The starting design is a nanobody modelled against FlhE, a flagellar protein of Gammaproteobacteria. It sits with its CDR3 laid along the edge of a target β-sheet. Structures and outcomes here are all computed, and each change in binding is a prediction model's estimate for that variant, not a measurement.

Target sequence: MLTNKSTNYALTIPVLGPVPAGSVITSVNYSWNLSTLPSGLTVSLCHDTTATCVNVTSSKNGSVSNFNGLDANKKFIYVFRVSGSGSIFPVAYGMSDQVIVNYN

Starting nanobody: QVQLQESGGGSVQPGGSLTLSCAASGYISSDYYMGWFRQAPGKENEGVAAISLSDGSTTYADSVKGRFTISRDNAKDTVYLRMNSLKPEDTAIYYCASFRYRSGSIIYDLYWGQGTQVTVSS

Predicted complex (target, then binder):
Amino acid sequence: MLTNKSTNYALTIPVLGPVPAGSVITSVNYSWNLSTLPSGLTVSLCHDTTATCVNVTSSKNGSVSNFNGLDANKKFIYVFRVSGSGSIFPVAYGMSDQVIVNYN
Amino acid sequence: QVQLQESGGGSVQPGGSLTLSCAASGYISSDYYMGWFRQAPGKENEGVAAISLSDGSTTYADSVKGRFTISRDNAKDTVYLRMNSLKPEDTAIYYCASFRYRSGSIIYDLYWGQGTQVTVSS
């Protein structure tokens, strides 16, 4: 739930399914959504930590190669932020989010 | 996409028990996994438990092994999280999730809205 501007809201997508040790990423497909899209919204998709991110704001759905070769057995993080000061009005709620990790 | 609805949260004393439910609607096939994530105040969310809809195999976070049990109703698209020996550290919003395994990929469907609140008062 996004309530304040200039605040990072992180959603972690941990590894829950069986991913063989040593698997590396060959592509990532993503999908994100919010109940409303506040002006000044930035959405980043990150691998393992917020040090390795791709800006995915311009499209709610897409495919990226930026993580190719990285460990497929690591969590992903969506980071949502709205620029400015004060409260986000109306409040933006998280909706279904998806990450498809292709690996070899 | 699968639509997921959580229920069953509440307040309990330490050592107490709760059972969460997650009802899935829309198209579901046997290649899905269903599971639970949780987010405590000021912390990143973490995976809690998952169950395969094809063979019933289960996976648990180390922090909940031996205390939590994930199960599935064979007659419907509903999974349960039975939480025993609850601790204050288990206080969080619990979210249902689904994903399916395909050759070379894993898909997560995560409902991130209101969730169901679990509070373990110390």
């Amino acid at each position: 739930m996004l309530t304040n501007k200039s605040t990072n809201y992180a959603l972690t997508i941990p590894v829950l399914g069986p991913v063989p040790a040593g698997s590396v990423i060959t592509s990532v497909n993503y999908s994100w959504n919010l109940s409303t899209l506040p002006s000044g919204l930035t959405v980043s998709l990150c691998h393992d930590t917020t040090a390795t991110c791709v800006n995915v704001t311009s499209s709610k759905n897409g495919s990226v190669s930026n993580f190719n070769g990285l460990d497929a057995n690591k969590k992903f993080i969506y980071v949502f932020r709205v620029s400015g000061s004060g409260s986000i009005f109306p409040v933006a709620y998280g909706m279904s989010d998806q990450v498809i990790v292709n690996y070899n | 996409q699968v639509q997921l609805q959580e229920s069953g949260g509440g307040s309990v004393q330490p050592g107490g028990s709760l059972t969460l439910s997650c009802a899935a609607s829309g198209y579901i096939s046997s290649d899905y996994y269903m599971g639970w994530f949780r987010q405590a105040p000021g912390k990143e969310n973490e995976g809690v438990a998952a169950i395969s809809l094809s063979d019933g195999s289960t996976t648990y976070a180390d922090s909940v092994k031996g205390r939590f049990t994930i199960s599935r109703d064979n007659a419907k698209d509903t999974v349960y999280l039975r939480m025993n020996s609850l601790k204050p550290e288990d206080t969080a919003i619990y979210y249902c999730a689904s994903f399916r395994y395909r050759s070379g990929s894993i898909i997560y469907d995560l409902y991130w809205g209101q969730g169901t609140q679990v509070t373990v008062s110390s």

Numbering runs sequentially along each chain, without an antibody scheme. Binder G104, I106, Y108 and L110 make backbone hydrogen bonds with target Y103, V101, V99 and D97, respectively, and framework W112 continues the pairing at target G94 and M95. Binder F99, Y101 and Y108 meet the neighbouring target loop, P14 to V19. Each variant is compared with the reference, the best design so far, which is initially this one.

The first mutation, L110->R, replaces a leucine that rests on target L11 and pairs with target D97. Computed binding goes down. The model finds no reliable pose, plausibly because a charged side chain suits this hydrophobic spot poorly.

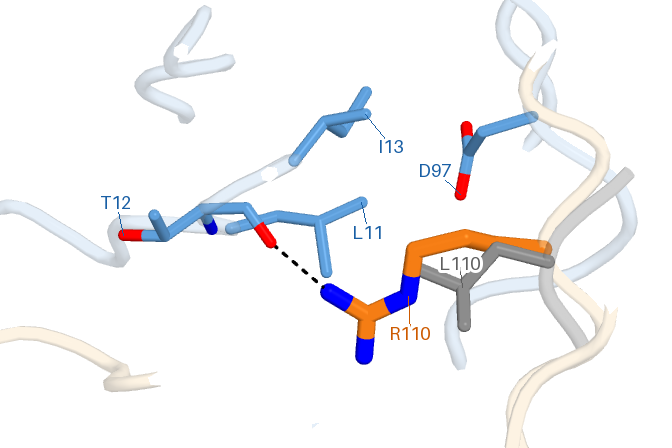
L110->R near target L11, I13 and D97, with the old side chain in gray, the new one in orange and target residues in blue. Each close-up shows one of several predicted models, with close polar atoms joined by dashes; some don't hold up in repeat predictions, and the text doesn't count them.

I106->W enlarges a residue that touches target G17 and pairs with target V101. Computed binding is about the same, and the mutation is set aside. The tryptophan keeps the backbone bond and reaches target I13, V15, F76, V101 and Y103, while binder Y108 loses its hydrogen bond to target L16. There seems to be room for the ring, though filling it brings no net benefit here.

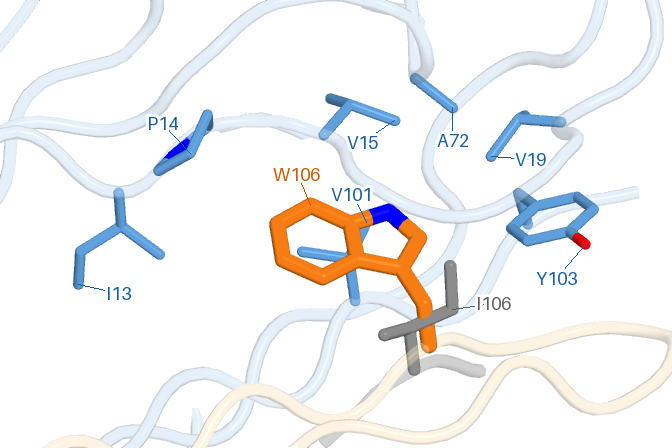
I106->W among target I13, V15, V101 and Y103.

In F99->L, the outgoing phenylalanine lies against target L16. The predicted stability of the complex hardly moves. Leucine covers target L16 and G17, while binder I106 and Y108 give up packing on those same residues, so the contacts may simply be redistributed.

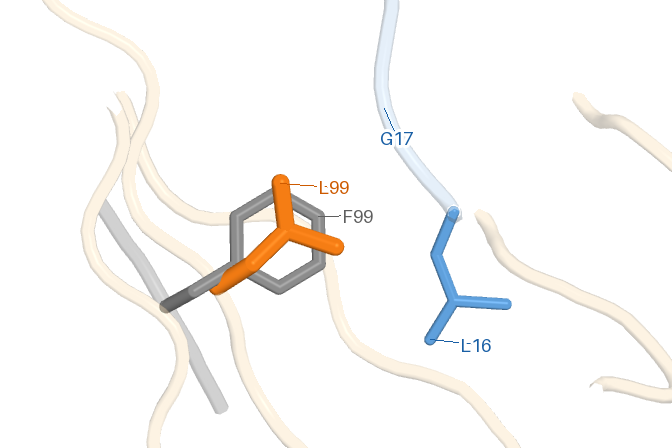
F99->L beside target L16 and G17.

I107->W alters a side chain that sits on target Q98 and I100. It is predicted to destabilize the complex, and no dependable pose emerges. Isoleucine favors β-strands, and a bulky indole may fit less well on this face of the sheet.

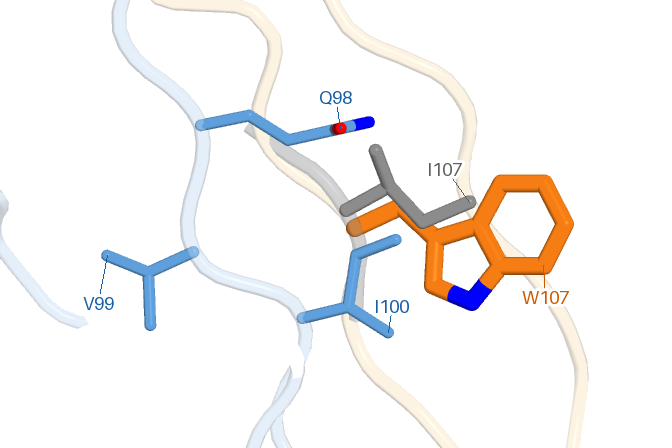
I107->W with target Q98, V99 and I100.

D109->Q removes the charge from a residue hydrogen-bonded to target Q98. Computed binding holds level. Glutamine bonds to target S96 instead, which suggests that the negative charge is dispensable.

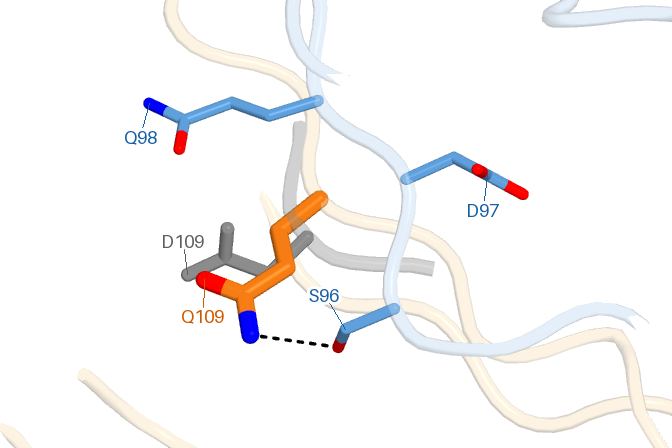
D109->Q next to target S96, D97 and Q98.

One variant pairs Y101->P with S105->I. The tyrosine packs against target P18 and Y103 and hydrogen-bonds to the latter, while the serine touches target N102. Computed binding falls sharply. The pose becomes uncertain; proline could distort CDR3, but the effects of the two mutations cannot be separated.

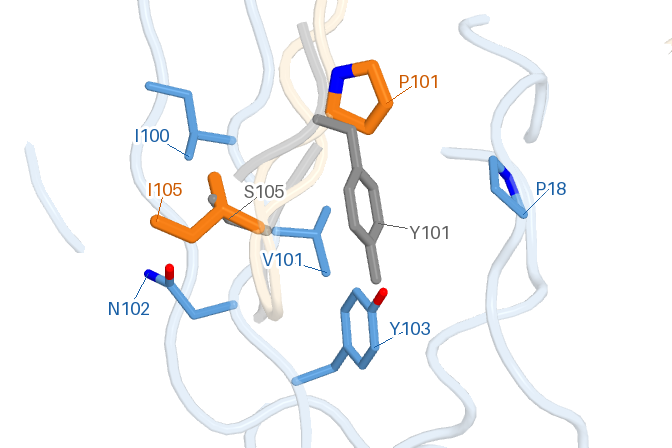
Y101->P and S105->I near target P18, N102 and Y103.

G104->D comes with I107->M, changing the glycine paired with target Y103 and the isoleucine over target Q98 and I100. Together they are predicted to destabilize the complex greatly, and the model cannot place the binder with confidence. The turn may need glycine's flexibility, the strand may need a branched side chain, or both.

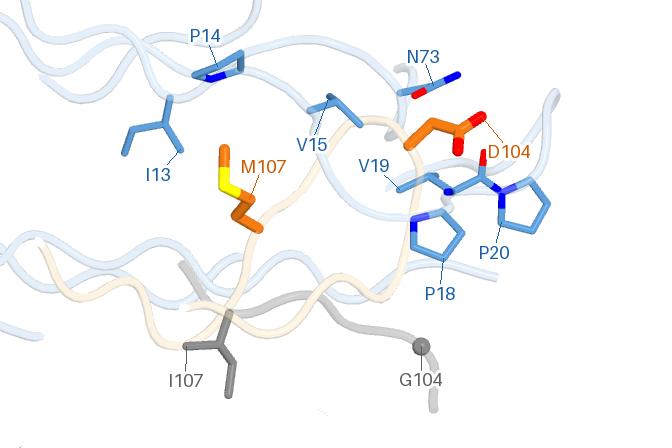
G104->D and I107->M laid onto the reference pose, with target I13, V15, P18 and V19.

S105->P and Y108->K replace the serine at target N102 and a well-connected tyrosine. Besides pairing with target V99, Y108 packs on target I13 and L16 and hydrogen-bonds to the backbone of P14 and L16. The result is a large drop in computed binding. No trustworthy pose remains, and either a proline beside the paired strand or a charge among hydrophobic residues could be responsible.

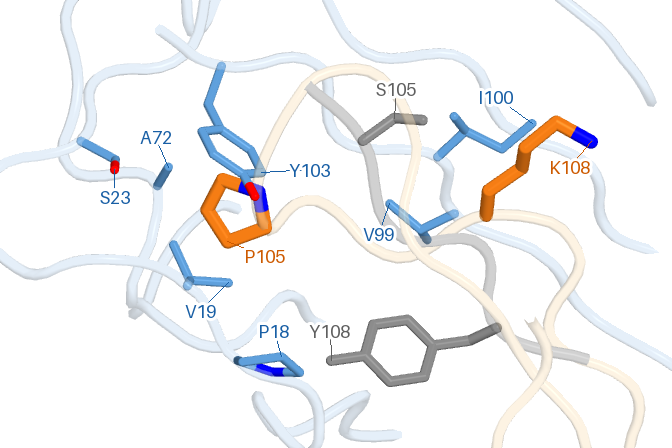
S105->P and Y108->K laid onto the reference pose, with target P18, V19, V99 and Y103.

T59->V, at a CDR2 residue that only grazes target L16, is combined with L110->M, at the leucine on target L11. Computed binding is essentially unchanged. The valine makes no lasting contact, while methionine keeps the backbone pairing and touches target L11 and I13. Another flexible hydrophobic residue appears acceptable at 110 in this setting.

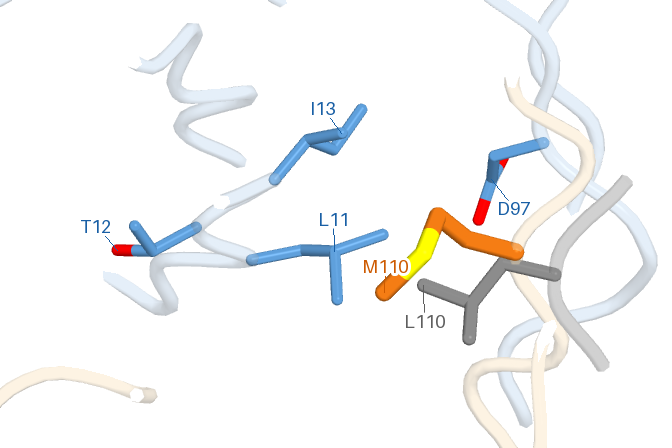
L110->M with target L11, I13 and D97.

Y108->G strips away the side chain that reaches target I13, P14 and L16. This is predicted to destabilize the complex severely. The binder has no well-defined pose, probably because glycine both gives up the packing and loosens the strand paired with target V99.

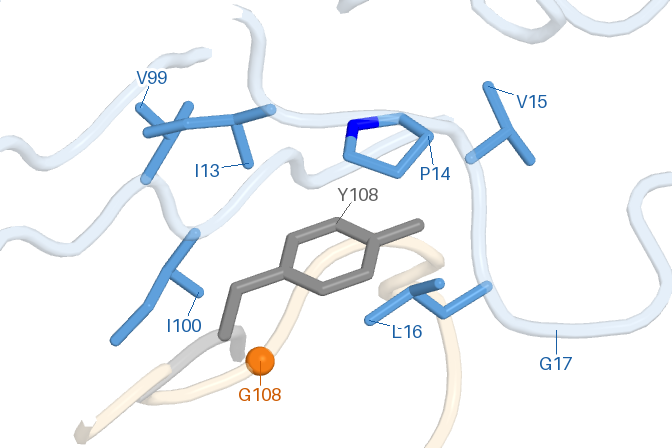
Y108->G near target I13, P14, L16 and V99.

I106->W returns alongside Y108->A, changing the isoleucine at target G17 and the tyrosine against target I13 and L16. Computed binding rises greatly, and this variant becomes the reference. W106 packs on target I13, V15, V19, F76, V101 and Y103 and hydrogen-bonds to the backbone of target A72. A108 keeps only its pairing with target V99, while binder F99 gains target P14 and binder Y101 shifts toward target L16.

The tryptophan alone was neutral, and alanine was never tested alone, so the credit belongs to the pair. Both large rings can reach target I13, and removing one may let the other settle in. Alanine should also hold the strand more firmly than glycine.

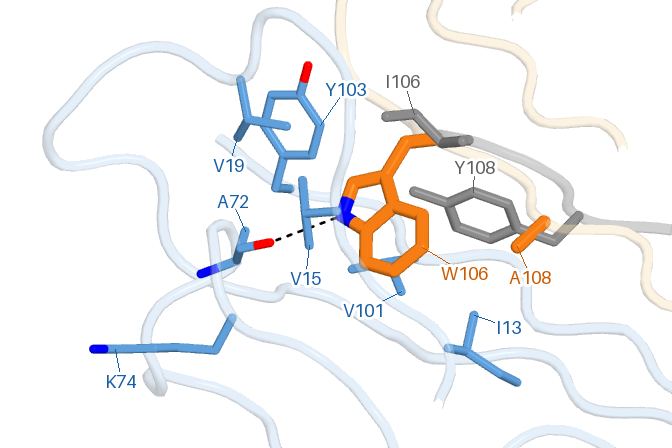
I106->W and Y108->A with target I13, V15, V19, A72, V101 and Y103.

Y101->N shrinks a tyrosine that now lies along target V15 to V19 and hydrogen-bonds to the backbone of L16 and G17. The mutation is predicted to stabilize the complex and is carried into the reference. Asparagine bonds to the backbone of target L16 and P18, and binder Y33 gains contact with target L16. A short amide may serve the loop's exposed backbone well without crowding it.

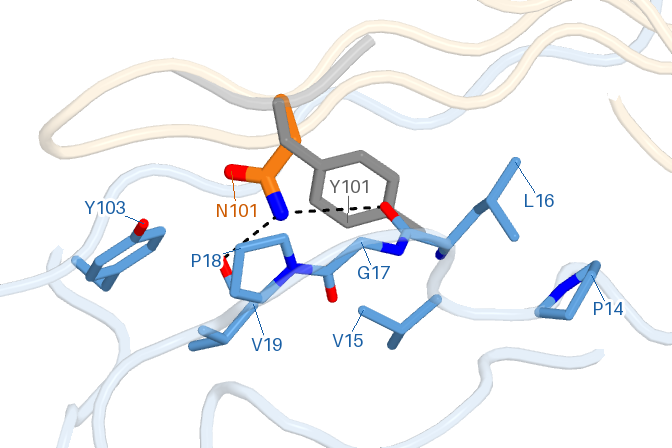
Y101->N along target V15, L16, G17, P18 and V19.

S105->K is tried with L110->M. The serine touches target N102, and the leucine now packs on target L11, I13 and P14. Down goes computed binding, by a wide margin. Lysine lies on target I100 and N102, methionine keeps only L11 of the leucine's packing partners, and binder Y33 and F99 lose target L16 and P14, respectively. Methionine was tolerated earlier, which casts suspicion on lysine, but the surroundings have since changed and either could be at fault.

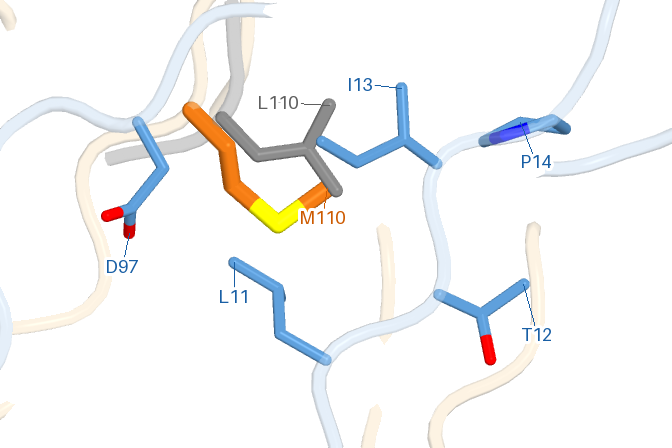
L110->M beside target L11, I13, P14 and D97.

F99->P and R102->K change the phenylalanine on target P14 and L16 and an arginine whose backbone bonds to target Y103. The pair is predicted to destabilize the complex heavily. Proline retains only target L16, lysine scarcely reaches target Y103, and binder Y33 and L110 also lose contact with the target loop. Proline may reshape the base of CDR3, though its share is not isolated.

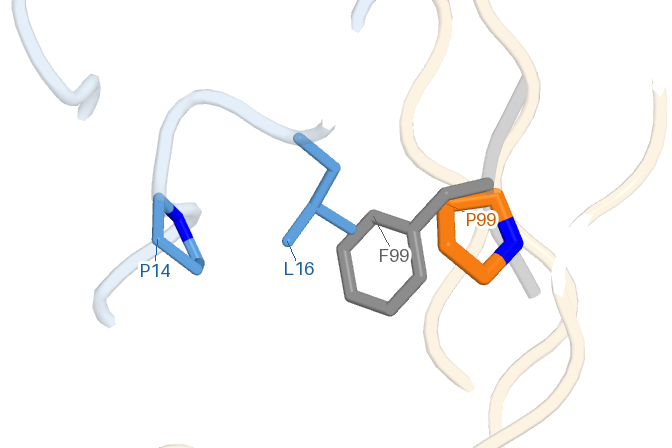
F99->P with target P14 and L16.

D109->S shortens an aspartate that at this stage bonds to target S96 and touches target Q98. Computed binding goes up, and serine joins the reference. It both packs against and hydrogen-bonds to target Q98. Glutamine made no difference in the starting design, so the benefit may come from small size or the new surroundings as much as from losing the charge.

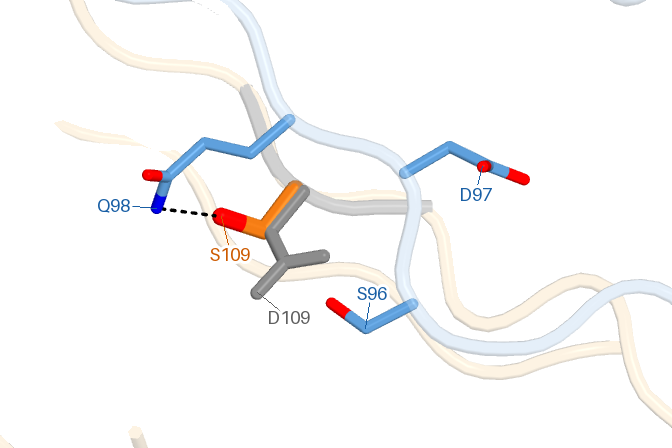
D109->S beside target S96, D97 and Q98.

Y33->V and S103->L alter the CDR1 tyrosine on target L16 and a serine that just brushes target Y103. A steep fall in computed binding follows. Valine still touches target L16, leucine finds no steady partner, and binder S109 stops packing on target Q98. These modest changes do not explain the size of the loss.

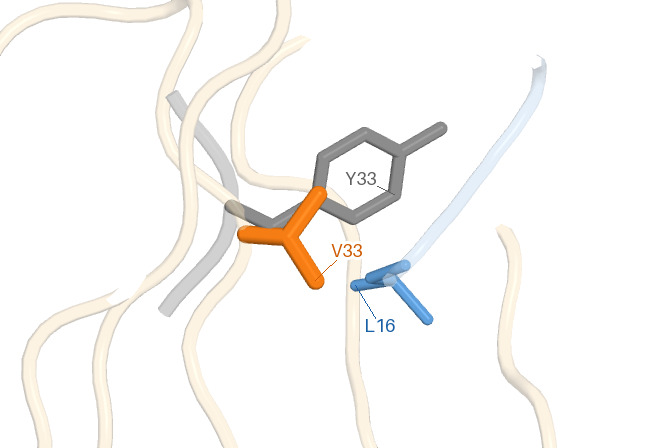
Y33->V next to target L16.

Y33->I changes the same tyrosine on target L16 by itself. It is predicted to destabilize the complex. Isoleucine hardly reaches target L16, and hydrogen bonds disappear from binder N101 to target G17 and from binder R102 and G104 to target Y103. The ring may therefore help position CDR3, which would also fit the valine result.

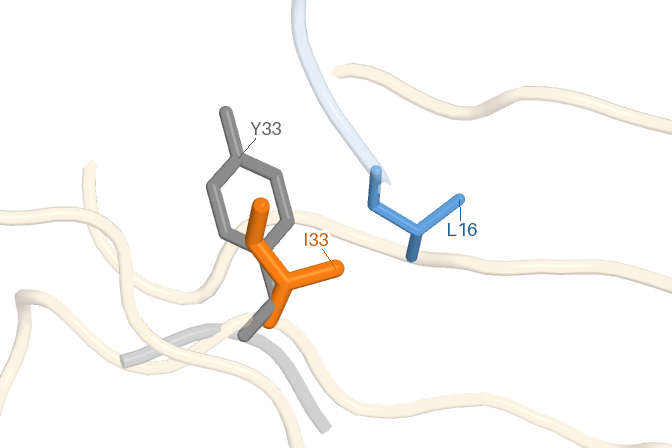
Y33->I next to target L16.

F99->Y adds a hydroxyl to the ring lying on target P14 and L16. Computed binding declines. Both contacts persist and binder N101 gains a bond to target Y103, so the contacts offer no explanation. The hydroxyl may be awkward to accommodate in a nonpolar spot.

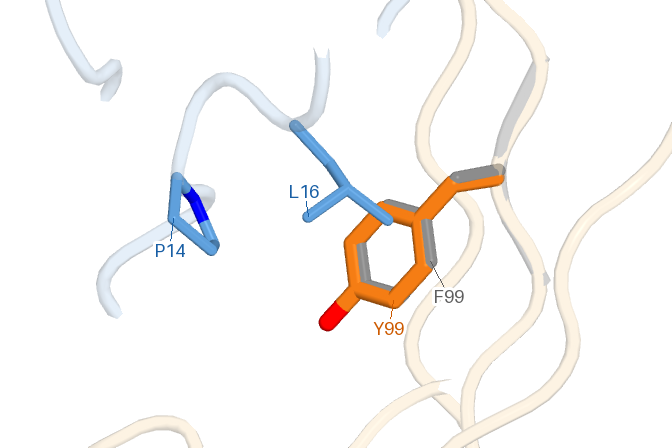
F99->Y against target P14 and L16.

The best design overall carries Y101->N, I106->W, Y108->A and D109->S. Its computed binding is far above that of the start, and its interface is modelled with confidence.

Final nanobody: QVQLQESGGGSVQPGGSLTLSCAASGYISSDYYMGWFRQAPGKENEGVAAISLSDGSTTYADSVKGRFTISRDNAKDTVYLRMNSLKPEDTAIYYCASFRNRSGSWIASLYWGQGTQVTVSS

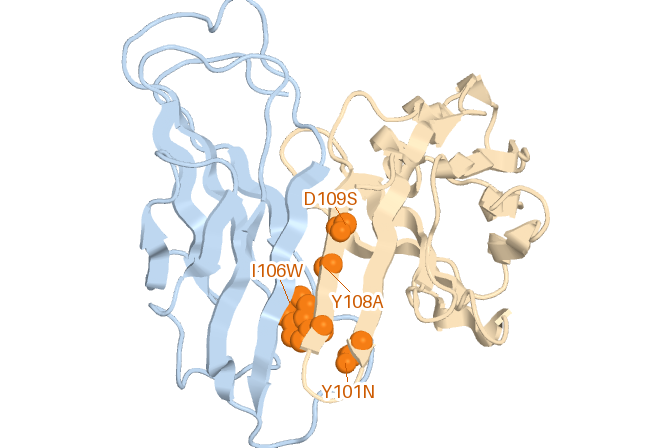
The final complex, with the target in pale blue, the binder in pale orange and the side chains that differ from the start as orange spheres.

On this target, the predictions favor a binder strand that pairs with FlhE's edge from G94 to Y103, supported by hydrophobic packing. They favor tryptophan at binder 106, against target V15, F76, V101 and Y103, when it comes with alanine at 108. Isoleucine at 107 suits target Q98 and I100, leucine at 110 covers target L11, I13 and P14, and framework W112, never varied, rests on target Y9 to L11 and F80. Small polar residues do best at 101, where asparagine meets the target loop's backbone, and at 109, where serine meets target Q98. Around target L16, the preferred residues are tyrosine at binder 33 and phenylalanine at 99, although leucine at 99 was tolerated in the starting design.

The predictions argue against arginine at 110, tryptophan at 107, tyrosine at 99, isoleucine at 33 and glycine at 108, the last tested only without W106. Every variant that put proline into CDR3 or replaced binder G104 or S105 also fared much worse, but each carried a second mutation, so those are weaker grounds for avoidance.